Designing a minibinder against an archaeal OB domain-containing protein

The binder covers a surface where the target's strands meet its helices, with aromatic and aliphatic side chains exposed among charged ones. The target is an OB domain-containing protein from Archaea, and the 94-residue binder approaches it mainly with its third and fourth helices and neighboring loops. Every structure and binding effect here is a computed estimate, and none has been measured.

Target sequence: MVELSTGEKIFDNEAGFLKYIETEEGPVARAGIVGTVLETRVNSEKNSGSITLDDTSGIIRVQTFGEGIAKIEEVKQGDLVIVFGSVREYENNINLLLQILRKISKEELQERKAYIDFLKEHWRKMSEQIASDFTVFEGSLDDFTKIIAKKYRLSSNEAESMVKEIKAKKLQQNETAKKVQDNADEQILLQAIPKCDQERRGATTDDLAAFTGFSKEKVEEIIKYAIDEGDIYEPSPGRFKIL

Starting binder: SKRIKKLLKELKDAVDEAMDTDDKDKKKRLKKKMEKLVDELIKEYKKIKEESGSQDALISIVKALKIKHVLKYDDLNEPSLEWYKEIVSRLMRQ

The predicted pose of the binder on its target:
Amino acid sequence: MVELSTGEKIFDNEAGFLKYIETEEGPVARAGIVGTVLETRVNSEKNSGSITLDDTSGIIRVQTFGEGIAKIEEVKQGDLVIVFGSVREYENNINLLLQILRKISKEELQERKAYIDFLKEHWRKMSEQIASDFTVFEGSLDDFTKIIAKKYRLSSNEAESMVKEIKAKKLQQNETAKKVQDNADEQILLQAIPKCDQERRGATTDDLAAFTGFSKEKVEEIIKYAIDEGDIYEPSPGRFKIL
Amino acid sequence: SKRIKKLLKELKDAVDEAMDTDDKDKKKRLKKKMEKLVDELIKEYKKIKEESGSQDALISIVKALKIKHVLKYDDLNEPSLEWYKEIVSRLMRQ
């Protein structure tokens, strides 16, 4: 069984169709999706029906019962529609229980895109403010989550989801910055080696640390990596040269 | 504000009335009334945001815009009007 976040979500869409799940904490959760109808099905014996929708990000199934069947019968393959429905999870599948189904025009699609862009920007700005609040907060993560839930009028689940996203983004940014810094540091050391290579005997780690300003430990780490990559070699113990 | 409280009360009453009727013509009139009330709410929250920069006003604008967006596509024949009721209730608790 897949566990769902009950917070508000906005899916990125780079191909011109927007997928947006509107989920509210409480007894009712609703998602809104724009997509093209791939298929409709009706089972008259079970008084049920379904629509399969395709947007540029994926496929989702929408189910209905009873009076909703008439709505499904008014749409056909290739129609552009907006759907609002309750989010359902069953045996690792996510689908919607139909509430609203309407064919939409290209103008209405553009209005939806503008609305979604506004929500994305609002969420982005709020996330930045919460990240800023996090940098100066002293206390547990649970306490922080409660404070921002109150400050920003978020549900507990929305606040928890935002804190998770902020932490994950910060971790990713730290990893990216480390990779960029590590490459820059290696280039600095490689340029230093011929400058510290007096008398053609090779540069020592002490001389490289003094020249670059790196710690001896950092110099040794870079040297290990550079040897493994074949950029430098050790002609005598403790002495290094560019290949 | 006193005007916002009045508008929210009227909106809540319109939602409740839509839940209590099967008359499609009445639902159509209630939809138009709800749309007008939501537009007026957005206008009032925007005044507060411009005057004070209030984060609460911005959050209220976003909630009202969500109602407006969904309501555009909803003919109120659906039994799930509870969603509007919940959002209005959250606005009233501010």

All replacements are in the binder. Each mutant is made from, and compared with, the working design, the best so far.

1. What does E82D, a shorter acid in helix 4, do? Prediction: affinity is about the same. Glu82 has no stable target contact, and Asp82 only grazes the target's Arg30, so little seems to be at stake. The starting binder remains the working design.

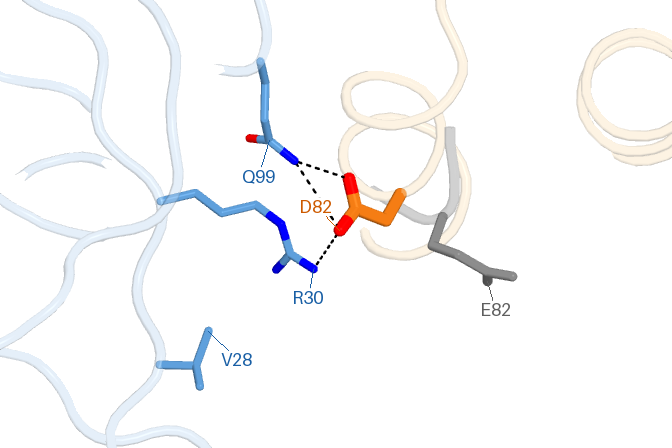
E82D near the target's Val28, Arg30 and Gln99, with the old side chain gray, the new one orange and target residues blue. Only one of the repeated predictions is pictured each time, with dashes for its possible hydrogen bonds; only those that persist from model to model count as bonds in the text.

2. How does Y73E in helix 3 fare? Prediction: affinity is much lower. Tyr73 lies against the target's Ile82, Phe84, Arg102 and Ile104, whereas the mutant cannot be placed reliably. A charged carboxylate is probably a poor substitute for a ring on this largely nonpolar patch.

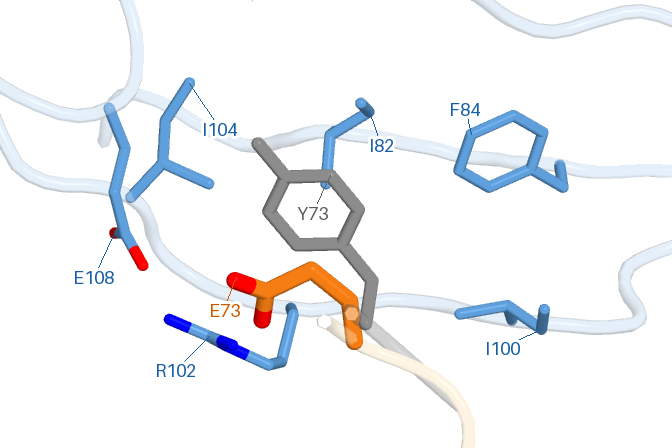
Y73E, overlaid on the earlier pose, with the target's Ile82, Phe84, Arg102 and Ile104.

3. What follows from K66F, an aromatic ring in helix 3? Prediction: affinity falls sharply. Lys66 skims the target's Tyr115 and Leu119, while Phe66 skims only Tyr115. The binder shifts, and its Ile59 leaves the target's Tyr152 and Arg153. The ring may disturb the fit while adding little packing.

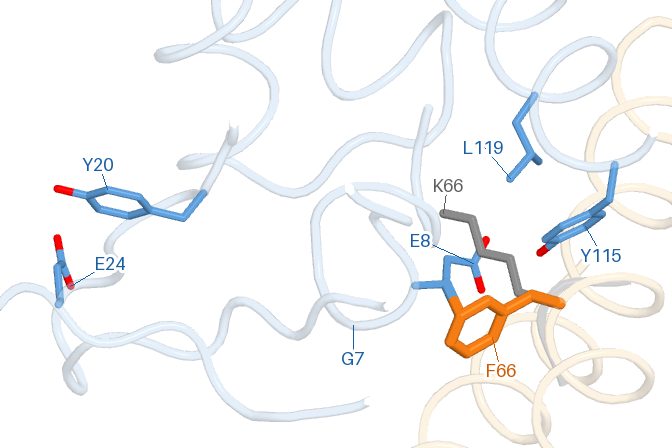
K66F with the target's Tyr115 and Leu119.

4. And K72R, which keeps the positive charge in helix 3? Prediction: much lower affinity. Lys72 rests on the target's Glu108 and forms a salt bridge with Glu111; with arginine, no dependable pose emerges. Arginine can also pair with acids, so the contacts leave this loss unexplained.

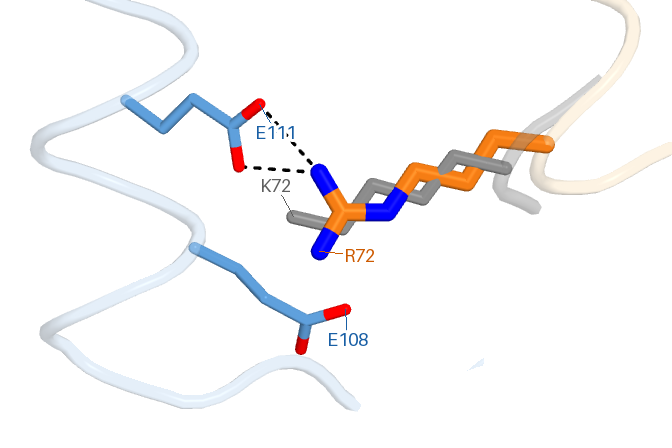
K72R with the target's Glu108 and Glu111.

5. What happens when L58I and K66F in helix 3 join I87E in helix 4? Prediction: affinity drops steeply. Leu58 originally meets the target's His122, Lys66 lies at the margin and Ile87 has no steady contact. The mutant's placement is uncertain. K66F, unfavorable alone, could suffice, but the other replacements are not tested separately.

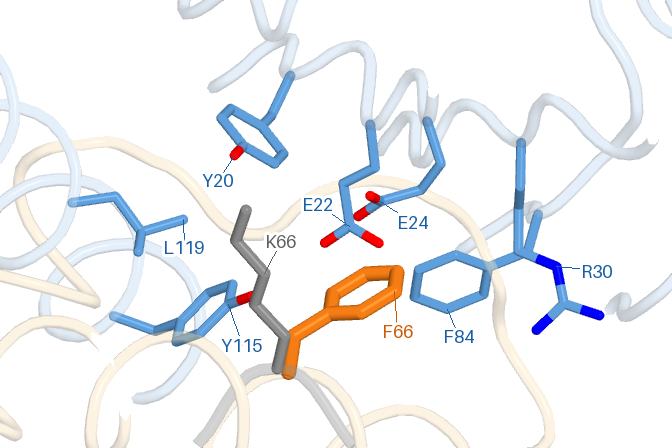
K66F, overlaid on the earlier pose, with the target's Tyr115 and Leu119.

6. What about H69M in helix 3? Prediction: affinity is higher. His69 hydrogen-bonds to the target's Arg112 and presses against Tyr115; Met69 keeps the Tyr115 contact. Elsewhere, the binder's Asn77 and Pro79 engage the target's Gln99, and Gln55 hydrogen-bonds to the target's Gln129. A flexible, nonpolar chain may let the helix settle better. This mutant becomes the working design.

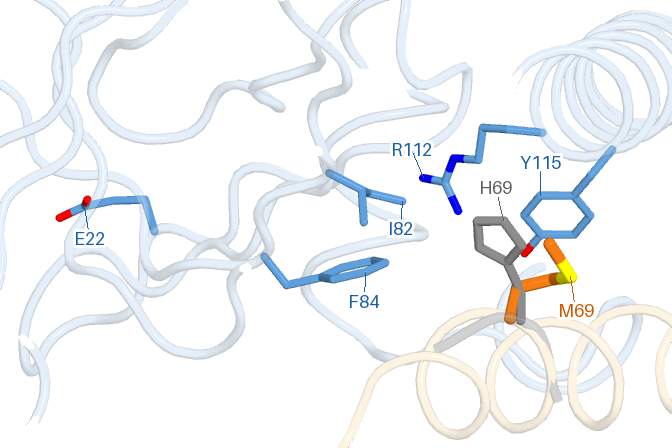
H69M with the target's Arg112 and Tyr115.

7. What comes of Y73E together with the loop replacements D74Q and Q94G? Prediction: affinity is far lower. The working design has Tyr73 on the nonpolar patch, Asp74 against the target's Ile100 and Gln94 against the target's Arg153. The mutant finds no convincing pose, as with Y73E alone, so we learn little about the loop replacements.

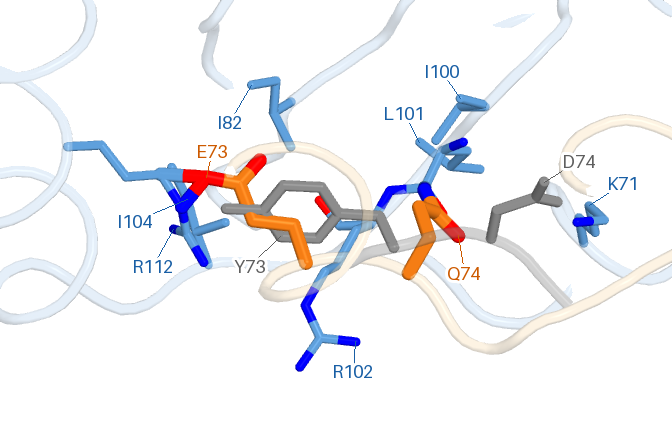
Y73E and D74Q with the target's Ile82, Ile100, Arg102 and Ile104.

8. Does Q94N, a shorter amide at the binder's C-terminus, matter? Prediction: affinity is essentially unchanged. Gln94 leans on the target's Arg153, whereas Asn94 hydrogen-bonds to it, as the binder's Ser60 now does too. New hydrogen bonds need not pay, since exposed polar groups already bond with water. The working design stands.

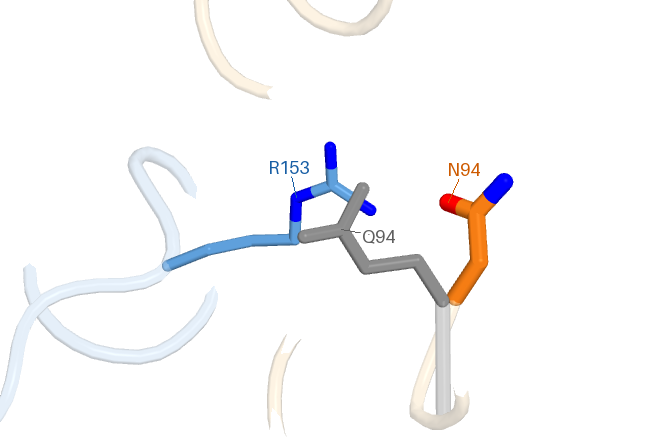
Q94N with the target's Arg153.

9. What does the loop replacement D74L bring? Prediction: no clear change in affinity. Leucine might seem to suit the target's Ile100, yet it makes less contact than Asp74 does. The binder shifts, gaining contacts with the target's Arg153 and losing others with Gln99 and Gln129. These may cancel, and Asp74 stays.

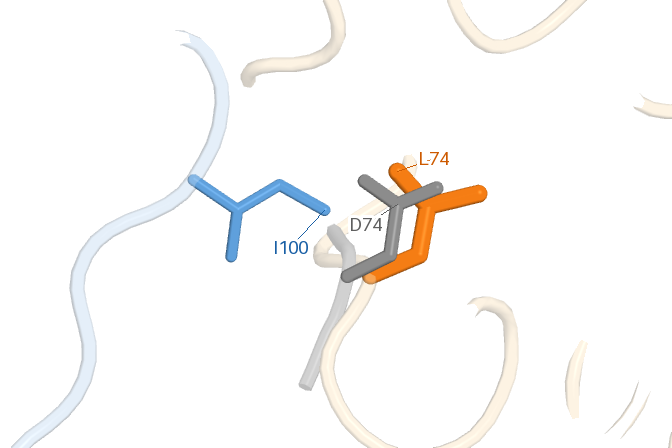
D74L with the target's Ile100.

10. How does V62A in helix 3 compare? Prediction: affinity is lower. Both valine and alanine touch the target's Phe118 and His122, but alanine offers less nonpolar surface and presumably fills the space beside those rings less well.

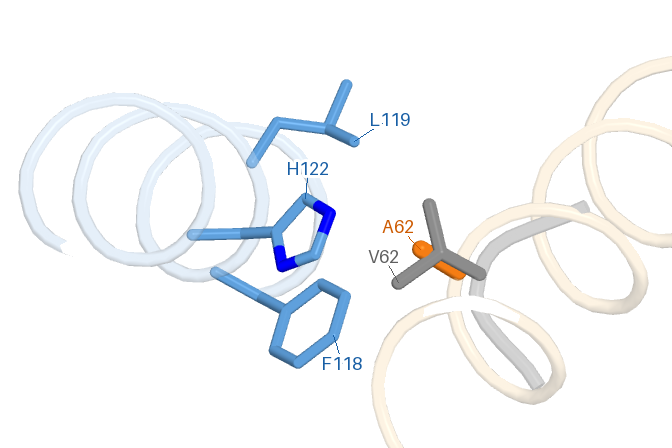
V62A with the target's Phe118, Leu119 and His122.

11. And L58F, one helical turn away? Prediction: affinity goes down. Leu58 touches the target's His122, and Phe58 reaches Phe118 as well. The added contact does not explain the decline, though a bulky, rigid ring may be awkward to accommodate here.

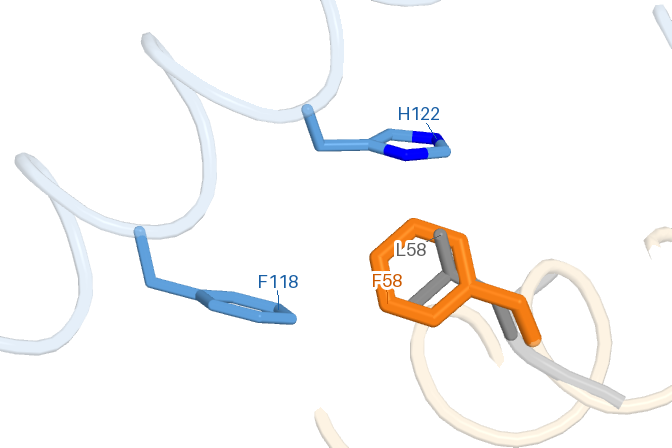
L58F with the target's Phe118 and His122.

12. What is the effect of combining L58Q, E86D in helix 4, and Q94N? Prediction: affinity rises. Gln58 gives up the target's His122 and brushes Phe118; Asp86 brushes Ser155, where Glu86 had no steady contact; Asn94 trades Arg153 for a light touch on Lys150. Meanwhile, the binder's Lys63 engages the target's Arg153 and Glu158, and Lys66 settles on the target's Leu119. The gain may lie in these indirect adjustments, and no single replacement can claim it. All three enter the working design.

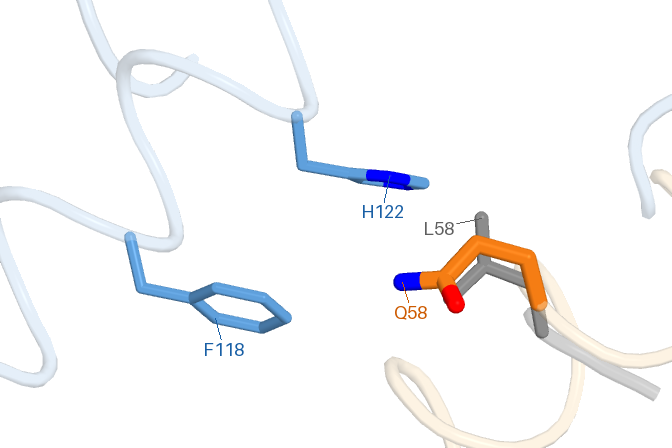
L58Q with the target's Phe118 and His122.

13. Where do D75W, in a loop, and R90M and L91V, in helix 4, lead? Prediction: to much lower affinity. Trp75 loses the salt bridge Asp75 makes with the target's Arg102. Arg90 hydrogen-bonds with the target's Arg153, lies along Leu154 and Ser155, and pairs with Glu158, whereas Met90 merely grazes Arg153. Val91 loses Leu91's backbone hydrogen bond to Arg153. These polar losses plausibly add up, though their shares are unknown.

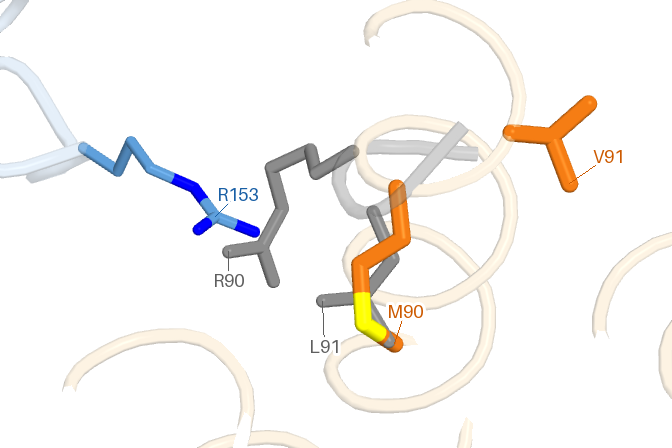
R90M and L91V with the target's Arg153, the old binder overlaid on the new pose.

14. What if M69F puts a ring back at position 69? Prediction: affinity stays about level. Phenylalanine, like methionine, sits against the target's Glu111 and Tyr115, suggesting that either nonpolar side chain serves. The binder's Lys72 gains a salt bridge to the target's Glu108, while Tyr73 loses its hydrogen bond to it. Met69 is retained.

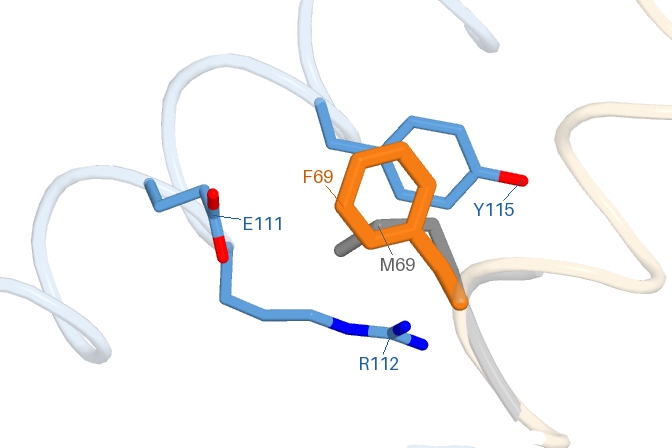
M69F with the target's Glu111, Arg112 and Tyr115.

15. What does L91V do alone? Prediction: it lowers affinity. The backbone hydrogen bond from position 91 to the target's Arg153 disappears, and the binder's Arg90 loses contacts with Arg153 and Leu154. Valine, branched close to the backbone, suits helices less than leucine and may distort this end of helix 4.

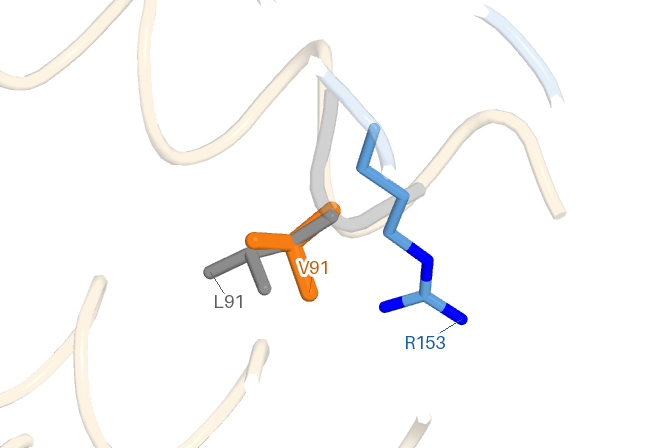
L91V with the target's Arg153.

16. How about R93L in the terminal loop? Prediction: affinity is much the same. Both residues hydrogen-bond to the target's Arg153 through their backbone, which probably explains the tolerance, although the binder's Arg90 loses its salt bridge to the target's Glu158. The working design keeps Arg93.

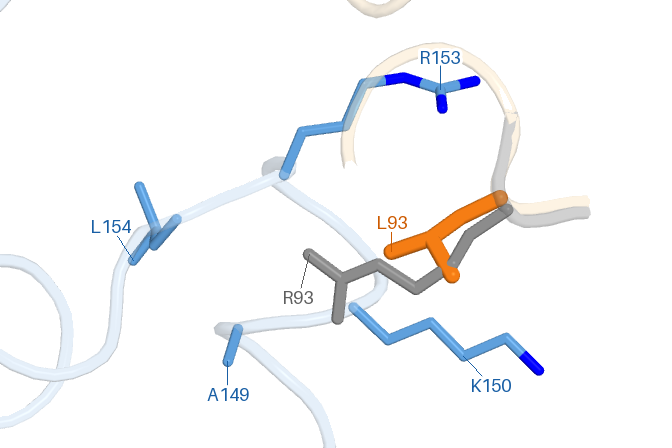
R93L with the target's Lys150, Arg153 and Leu154.

17. What results from L65E and K72Q in helix 3, together with L91V? Prediction: affinity is markedly lower. Glu65 still meets the target's Phe118, but brings a charge where leucine was nonpolar. Gln72 loses lysine's salt bridge to the target's Glu111, and Val91 again loses the hydrogen bond to Arg153. The drop exceeds that of L91V alone, suggesting a cost from one or both helix 3 replacements.

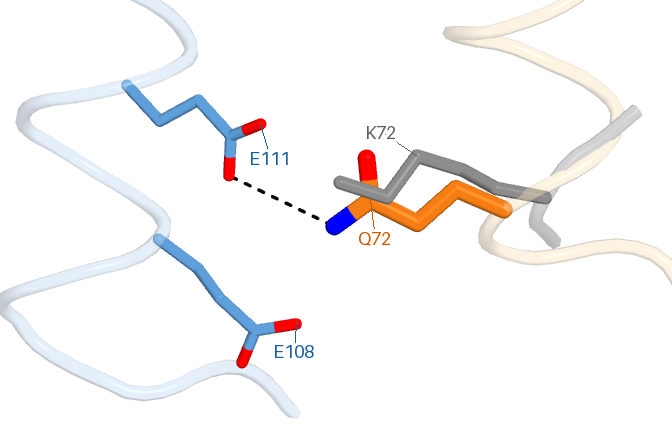
K72Q with the target's Glu108 and Glu111.

The best design overall is mutant 12, carrying L58Q, H69M, E86D and Q94N. Its predicted affinity is much higher than the starting binder's, and its interface is modelled with confidence.

Final binder: SKRIKKLLKELKDAVDEAMDTDDKDKKKRLKKKMEKLVDELIKEYKKIKEESGSQDAQISIVKALKIKMVLKYDDLNEPSLEWYKDIVSRLMRN

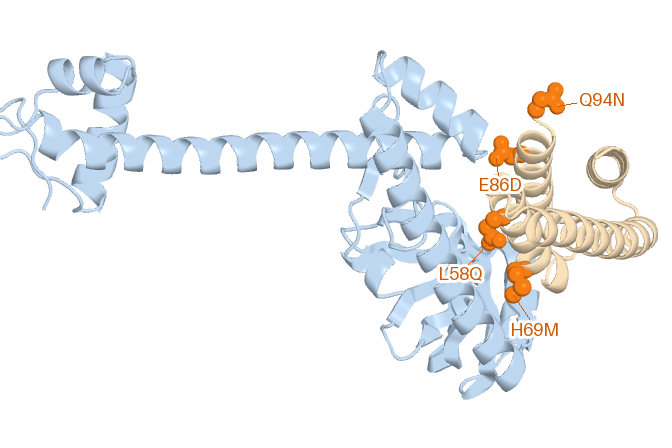
The final complex, with the target pale blue, the binder pale orange and side chains that differ from the start as orange spheres.

What does this target want? The predictions favor a nonpolar face on binder helix 3: Tyr73 over the target's Ile82, Phe84 and Ile104, methionine or phenylalanine at 69 against Tyr115, and valine at 62 beside Phe118 and His122. The binder's Ile59, Leu65 and Val70 extend that face, though none is varied alone.

Around it, they favor complementary charges, with the binder's Lys72 at the target's Glu111, Asp75 at Arg102, Asp56 at Arg153, and Lys63, Lys66 and Arg90 at Glu158; only Lys66 and Lys72 are tested individually. Leucine at 91 appears to help the binder's backbone hold the target's Arg153, while positions 74, 82, 93 and 94 tolerate the single replacements tried. The predictions argue against glutamate at 73, arginine at 72, phenylalanine at 58 or 66, alanine at 62 and valine at 91.